# Designing a Minibinder Against TagF

The target is TagF, a protein associated with the type VI secretion system of Burkholderiaceae. The sequence used here may represent one domain of it.

Target sequence: MNGALLGAELALPAWYGKLPGAGDFVGRRMQGALARTWEEWLSHGMAAGRATLDAHAPLWSFAIPAGSGEGWVQLGCVAPSRDRVGRRYPLVVAQPFAPQRYVRENGQGARADRCIRLMGAIARDAIRGALGPEDFDLALAQGLRDDAAPAGSDARSDALRAEGGWPNLWEYFDPHGMTSFWWTDAGDGAPRTDVHTGGLDAALFQRLFGEPQGGLA

Starting minibinder, 93 residues: SNLKALKKILKKLRARLREGERKLDAFLAEHAGEDVSVEEKSRVSGFTKKELKKIIKTLEALFKKYHNDPDAKEVVELIQELLRIASSIVANL

Predicted starting complex, target first:
């Protein structure tokens, strides 16, 4: 198997991790090097010990370029989660794009931003409602259809979403680069942002999910 | 050495980027909800979008060159910090 074949476009996001409606690890379409990278990063980050995936931990949205994303532009989110018996572990939802598909479909940014917000909302709802893996996957398929109404197109809703995250992200984001962008929703407490260069590593995981440094500013 | 000279240059850039970020963050907080031009934000931060994109491209090339060199760990961490700050400024312009 070569990277170009694994680079085939997915119609729906890949996802992996824990859901409160399931008793163990679950996932869909998370395969090959993509799966190994996410599984290793999440598992090593959780095992290193200072993760605070409590009820107050935020959902992180992301845009990962191909140079640090296994040859894929990846748009999605990482949500604090748990299984049915309460063992904490994140849920990642990632829509991979070949860079040229990203440019064709998402190059203006509005579609990318909307897709990321929908993936985050659907993941939040699945965790809150304790959906099982089949119901969660169906919710992704239904919520991300091309004919789904662009529910967030009213001016007030767009303005509120623009107050979180990165105001000019999509003008700057380089789908072939090595720098990924991470952000939380204003609804998850004080908005947070982060930027990372290179592959998913322990330092990034600690910044996103580690314990705060004693209130240092 | 080349790494020591590079580190010195990067620390000077860090000082400039940190100052620009501080000024821009304060300015945006003071003018929250107002329509402020890219030109005014560039003036406040001390950087244009074109300049920041060039800085970022150079820093990414340096990161690619050094990220696997065990002797360059401190320089790589500095490069990552600079990319974080520069990318934050440009994304807010």
């Amino acid at each position: 198997m070569n990277g170009a074949l694994l680079g085939a476009e997915l119609a729906l996001p890949a996802w992996y991790g824990k859901l409160p409606g399931a008793g163990d690890f679950v996932g869909r379409r998370m395969q090959g090097a993509l799966a190994r990278t996410w599984e290793e990063w999440l598992s090593h980050g959780m095992a290193a010990g200072r993760a605070t995936l409590d009820a107050h931990a935020p959902l992180w949205s992301f845009a990962i370029p191909a140079g640090s994303g296994e040859g894929w532009v990846q748009l999605g989110c990482v949500a604090p989660s748990r299984d049915r018996v309460g063992r904490r572990y994140p849920l990642v939802v990632a829509q991979p794009f070949a860079p040229q598909r990203y440019v064709r479909e998402n190059g203006q940014g509005a579609r990318a931003d909307r897709c990321i917000r929908l993936m985050g909302a659907i993941a939040r709802d699945a965790i809150r409602g304790a959906l099982g893996p089949e119901d969660f996957d169906l919710a992704l398929a239904q919520g991300l259809r091309d004919d789904a109404a662009p529910a967030g197109s009213d001016a007030r809703s767009d303005a509120l979403r623009a107050e979180g995250g990165w105001p000019n992200l999509w003008e700057y984001f380089d789908p072939h680069g090595m720098t990924s962008f991470w952000w939380t929703d204003a609804g998850d407490g004080a908005p947070r942002t982060d930027v990372h260069t290179g592959g998913l590593d322990a330092a990034l995981f600690q910044r996103l999910f580690g314990e705060p440094q004693g209130g240092l500013a | 050495s080349n790494l020591k000279a590079l580190k010195k240059i990067l620390k000077k850039l860090r000082a400039r980027l940190r100052e620009g970020e501080r000024k821009l963050d304060a300015f945006l907080a003071e003018h929250a909800g107002e329509d402020v031009s890219v030109e005014e934000k560039s003036r406040v931060s001390g950087f244009t979008k074109k300049e920041l994109k060039k800085i970022i491209k150079t820093l990414e090339a340096l990161f690619k060159k050094y990220h696997n060199d065990p002797d360059a760990k401190e320089v790589v961490e500095l490069i990552q910090e600079l990319l974080r700050i520069a990318s934050s400024i440009v994304a807010n312009l």

The site on TagF combines a helix bearing E171 and Y172, strands bearing T179, F181, V195 and T197, and loops that include W166, D174, M178 and G198. The binder faces it with helices 3 and 4.

Each round makes a substitution in the baseline, the best design so far, and compares the two. All structures and binding effects described here are computed, and only experiments could confirm them.

## Round 1: K53R

K53, on binder helix 3, rests against the target's Y172. Its substitution by arginine is predicted to be tolerated, with no clear gain, so the baseline stays. R53 keeps the tyrosine contact and adds a salt bridge to target E171. That glutamate already pairs with binder K49, which may leave little benefit for a second positive partner.

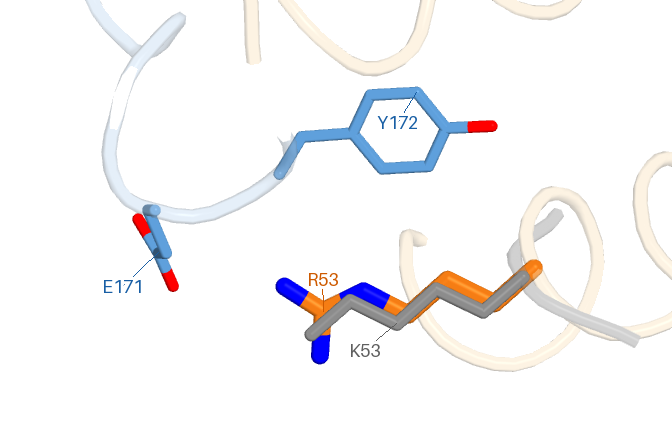
K53R beside target E171 and Y172, with the old side chain in gray, the new one in orange and target residues in blue. Each close-up shows one of several predicted models, with close polar atoms joined by dashes; the text follows the consensus of the predictions, so the two can differ.

## Round 2: L93I

The binder's terminal loop residue, L93, only grazes target N168. Changing it to isoleucine is computed to be neutral, and leucine is retained. I93 meets N168 just as lightly, so the branching of this side chain probably matters little.

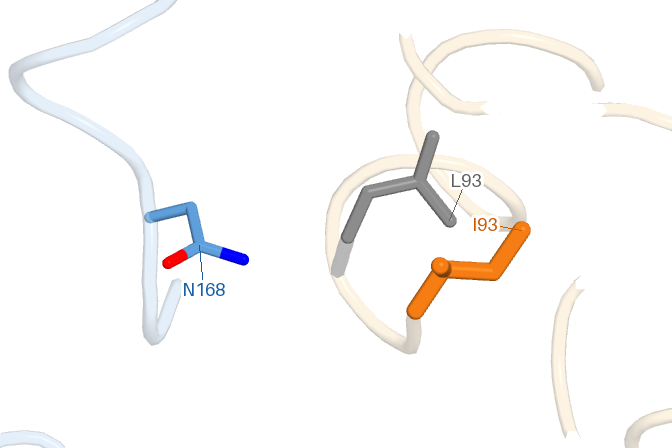
L93I shown with target N168.

## Round 3: K64E

K64E reverses the charge of a helix 3 residue that has no consistent contact with the target. The substitution is expected neither to help nor to hurt, and it is not kept. E64 just brushes target M178, apparently too marginal a contact to matter.

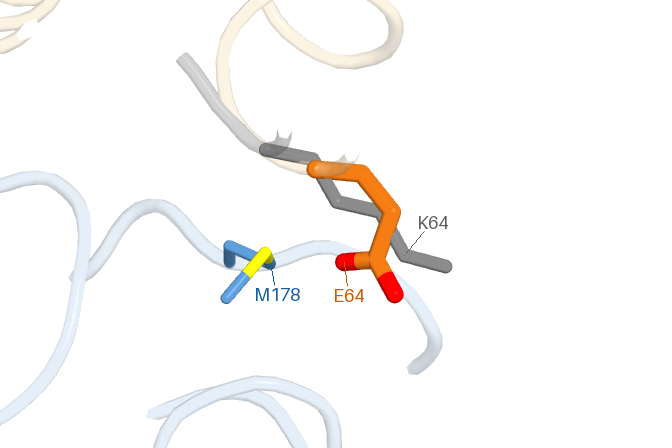
K64E shown with target M178.

## Round 4: S87D

On binder helix 4, S87 lies against the target's hydrophobic F181 and V195. Aspartate here is predicted to be tolerated but no better, leaving the baseline unchanged. D87 touches the same pair. Elsewhere, binder K64 gains contact with target M178, while binder K49 loses its salt bridge to E171. These shifts may offset each other, and neither small polar side chain seems to exploit the hydrophobic surface.

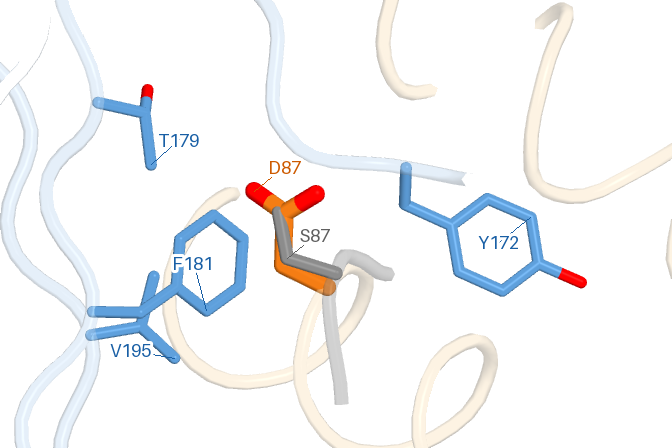
S87D among target Y172, T179, F181 and V195.

## Round 5: L82Q

L82, also on helix 4, makes no sustained contact with TagF. Glutamine in its place is computed to make little difference and is not adopted. Q82 likewise stays clear of the target. Binder E60 loses its hydrogen bond to target T179, at no evident cost.

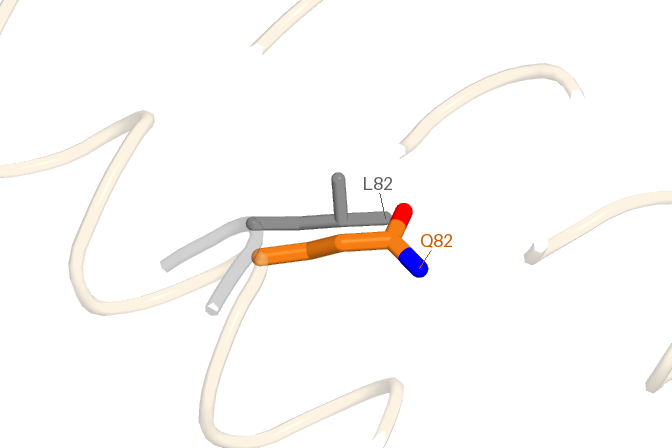
L82Q, with no target residue near enough to draw.

## Round 6: F63L

F63 extends from binder helix 3 onto target M178, T197 and G198. Substituting the smaller leucine is predicted to be severely damaging, so phenylalanine stays. The variant cannot be placed reliably on the target, leaving its contacts unknown. A plausible reading is that hydrophobicity alone is insufficient and that this patch needs the broad, flat ring.

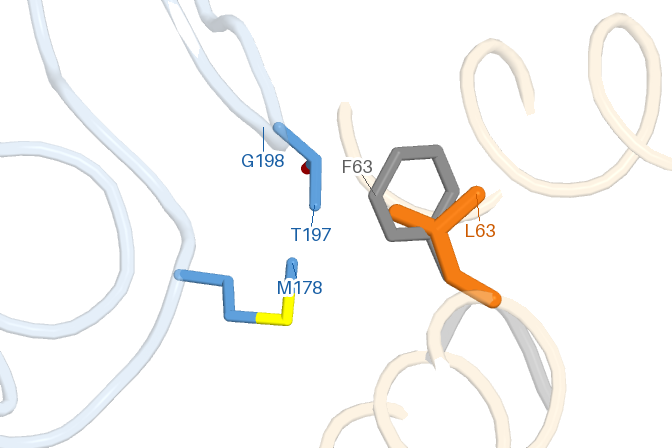
F63L with target M178, T197 and G198.

## Round 7: F63D

F63D exchanges the same ring, which covers target M178, T197 and G198, for a short acidic side chain. This is expected to hurt greatly and is discarded. No dependable binding arrangement emerges. Aspartate probably both gives up the ring's packing and brings a charge that is costly to remove from water.

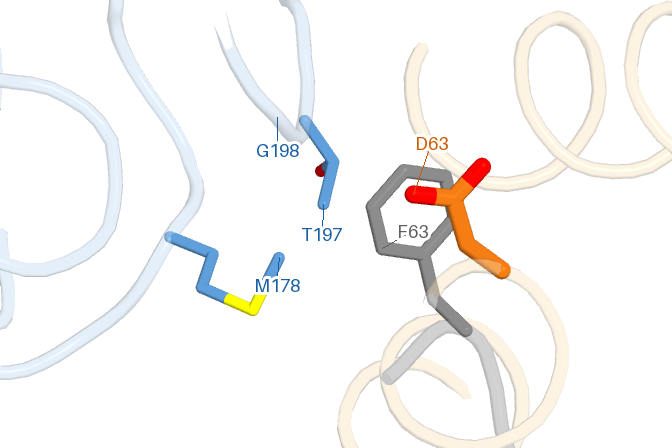
F63D with target M178, T197 and G198.

## Round 8: E60R

E60, on binder helix 3, hydrogen-bonds to target T179 and sits near the similarly charged D174. Reversing its charge with arginine is computed to be strongly unfavorable, and the baseline stands. The modelled complex is too uncertain to yield contacts. Although arginine could in principle attract D174, it may be too long for the space, and it cannot accept hydrogen bonds as a carboxylate does.

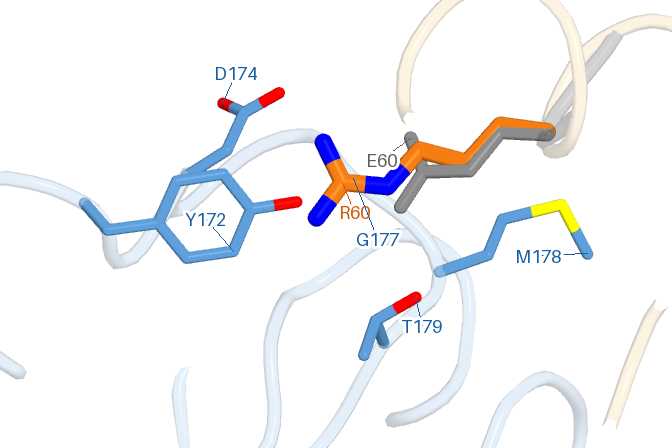
E60R laid onto the earlier design's pose, with target Y172, D174, G177, M178 and T179.

## Round 9: E60D

E60D keeps the negative charge near target D174 while shortening, by one methylene, the side chain that bonds to T179. It is predicted to be highly advantageous and becomes the new baseline.

D60 nestles against target G177 and M178, retains the T179 hydrogen bond and adds others to the backbone of M178 and T179. Binder K64 now bonds to the backbone of target H176 and touches M178, and binder K53 meets target E171. On helix 4, S87 loses contact with target F181, and S88 with W166. The shorter carboxylate likely lets the target loop sit closer, with backbone bonds outweighing the remaining repulsion from D174.

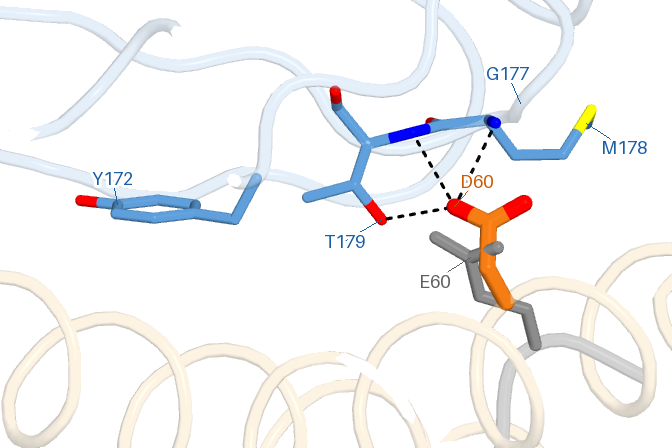
E60D beside target Y172, G177, M178 and T179.

## Round 10: F63M

In the baseline carrying D60, binder F63 still covers target M178, T197 and G198. Replacing it with flexible methionine is expected to hurt substantially, so F63 remains. M63 holds only T197, while binder L83 loses target T197 and binder S87 loses V195. The rigid ring may therefore also help to seat helix 4.

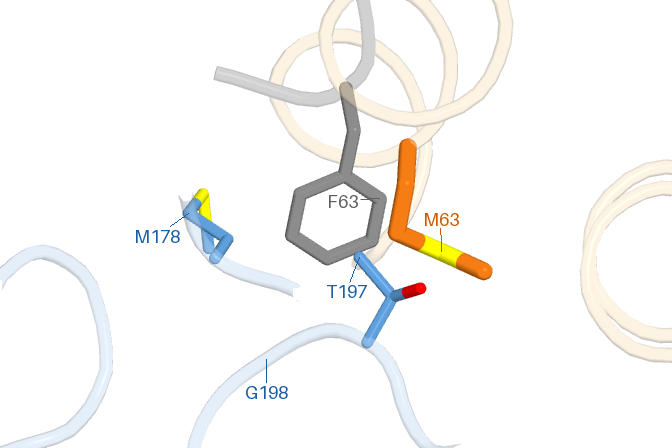
F63M with target M178, T197 and G198.

## Round 11: F63E

F63E puts glutamate where the ring meets target M178, T197 and G198. The result is computed to be very unfavorable and is not carried forward. The variant finds no well-defined position on TagF. With two acidic and two hydrophobic replacements faring badly, loss of the aromatic ring is the likeliest common cause.

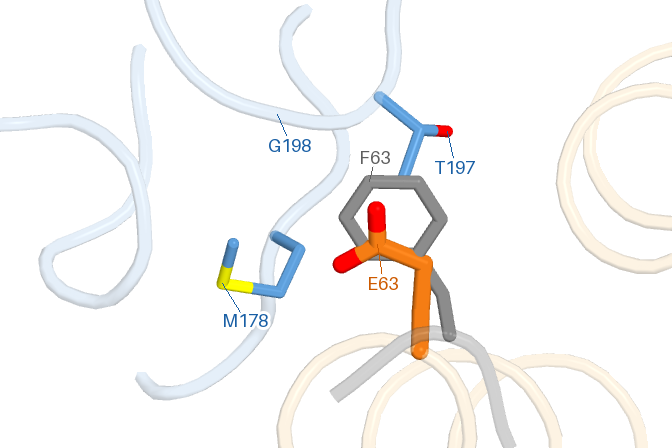
F63E with target M178, T197 and G198.

## Round 12: S87F

Binder S87 now contacts only V195 on the target. Enlarging it to phenylalanine is expected to help, and the baseline becomes E60D+S87F. F87 reaches target W166, Y172 and F181 as well as V195. The ring appears to fill a hydrophobic, largely aromatic hollow that serine and aspartate leave mostly empty.

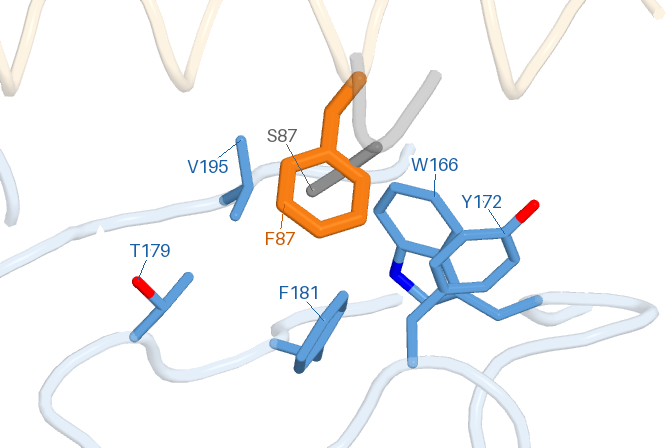
S87F among target W166, Y172, T179, F181 and V195.

## Round 13: L93Q

In this baseline, the binder's terminal L93 has no lasting target contact. Polar glutamine is predicted to be tolerated without advantage, so leucine stays. Q93 also remains off the target, which probably accounts for the indifference. The salt bridge from binder K49 to target E171 reappears, with no net benefit.

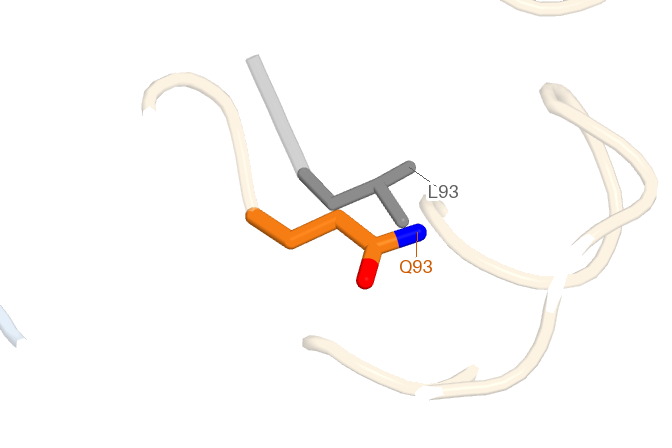
L93Q, with no target residue within drawing range.

## Round 14: K49R

K49, on binder helix 3, only skims target N168 and Y172 in the baseline. Arginine is computed to be about equivalent and is not taken up. R49 makes the same glancing contacts, suggesting that this edge of the interface does not distinguish between the two positive side chains.

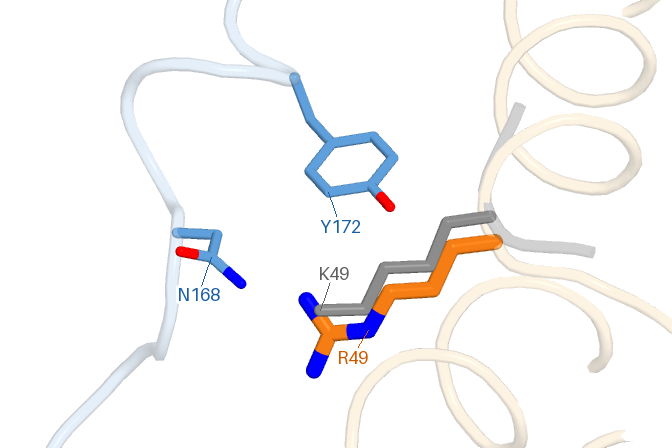
K49R beside target N168 and Y172.

## Round 15: V90I

V90, on binder helix 4, leans on target Y172. Extending it by one carbon to isoleucine is predicted to be advantageous, and the substitution joins the baseline.

I90 still contacts Y172. Binder K49 regains its salt bridge to target E171, and binder K64 and F87 reach target G177 and T179, respectively. Meanwhile, binder K53 loses E171 and Y172, and binder I56 loses Y172. Isoleucine may cover the tyrosine more fully, though the contacts do not single out a cause.

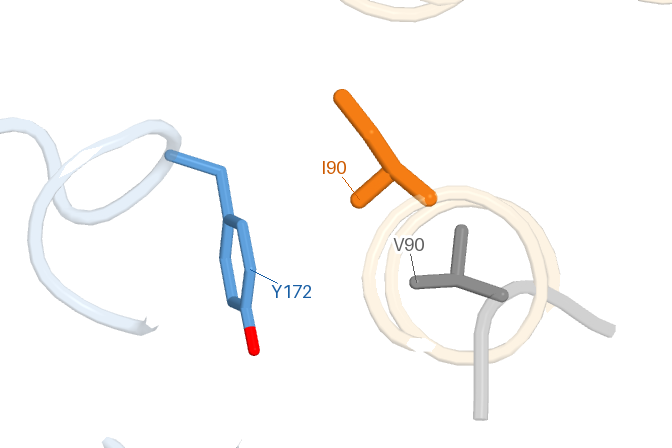
V90I beside target Y172.

## What TagF wants from a binder

The best design is E60D+S87F+V90I. It is predicted to bind far better than the starting design, with a confidently modelled interface.

Final sequence: SNLKALKKILKKLRARLREGERKLDAFLAEHAGEDVSVEEKSRVSGFTKKELKKIIKTLDALFKKYHNDPDAKEVVELIQELLRIAFSIIANL

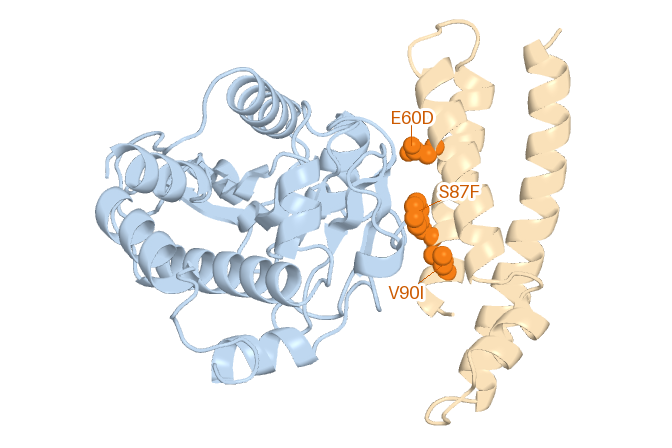
The whole final complex, with TagF in pale blue, the binder in pale orange and side chains that differ from the start as orange spheres.

On binder helix 3, the predictions favor a short carboxylate at position 60, bonded to the target backbone at M178, and phenylalanine at 63, spread over target M178, T197 and G198. On helix 4, they favor an aromatic ring at 87 against target Y172, T179, F181 and V195, and isoleucine over valine at 90, beside Y172.

Other binder residues supply surrounding contacts: K49 with target E171, K64 with the H176–M178 loop, Q80 and L83 with T197, R84 with V195, and A91 with W166 and Y172. Of these, positions 80, 83, 84 and 91 are untested.

The substitutions tried at binder positions 49, 53, 64, 82 and 93 make little predicted difference, although K64E is tested only before that lysine engages the loop. The predictions argue most strongly against arginine at 60, despite the nearby target acid, and against trading the ring at 63 for an acidic or a nonaromatic hydrophobic side chain.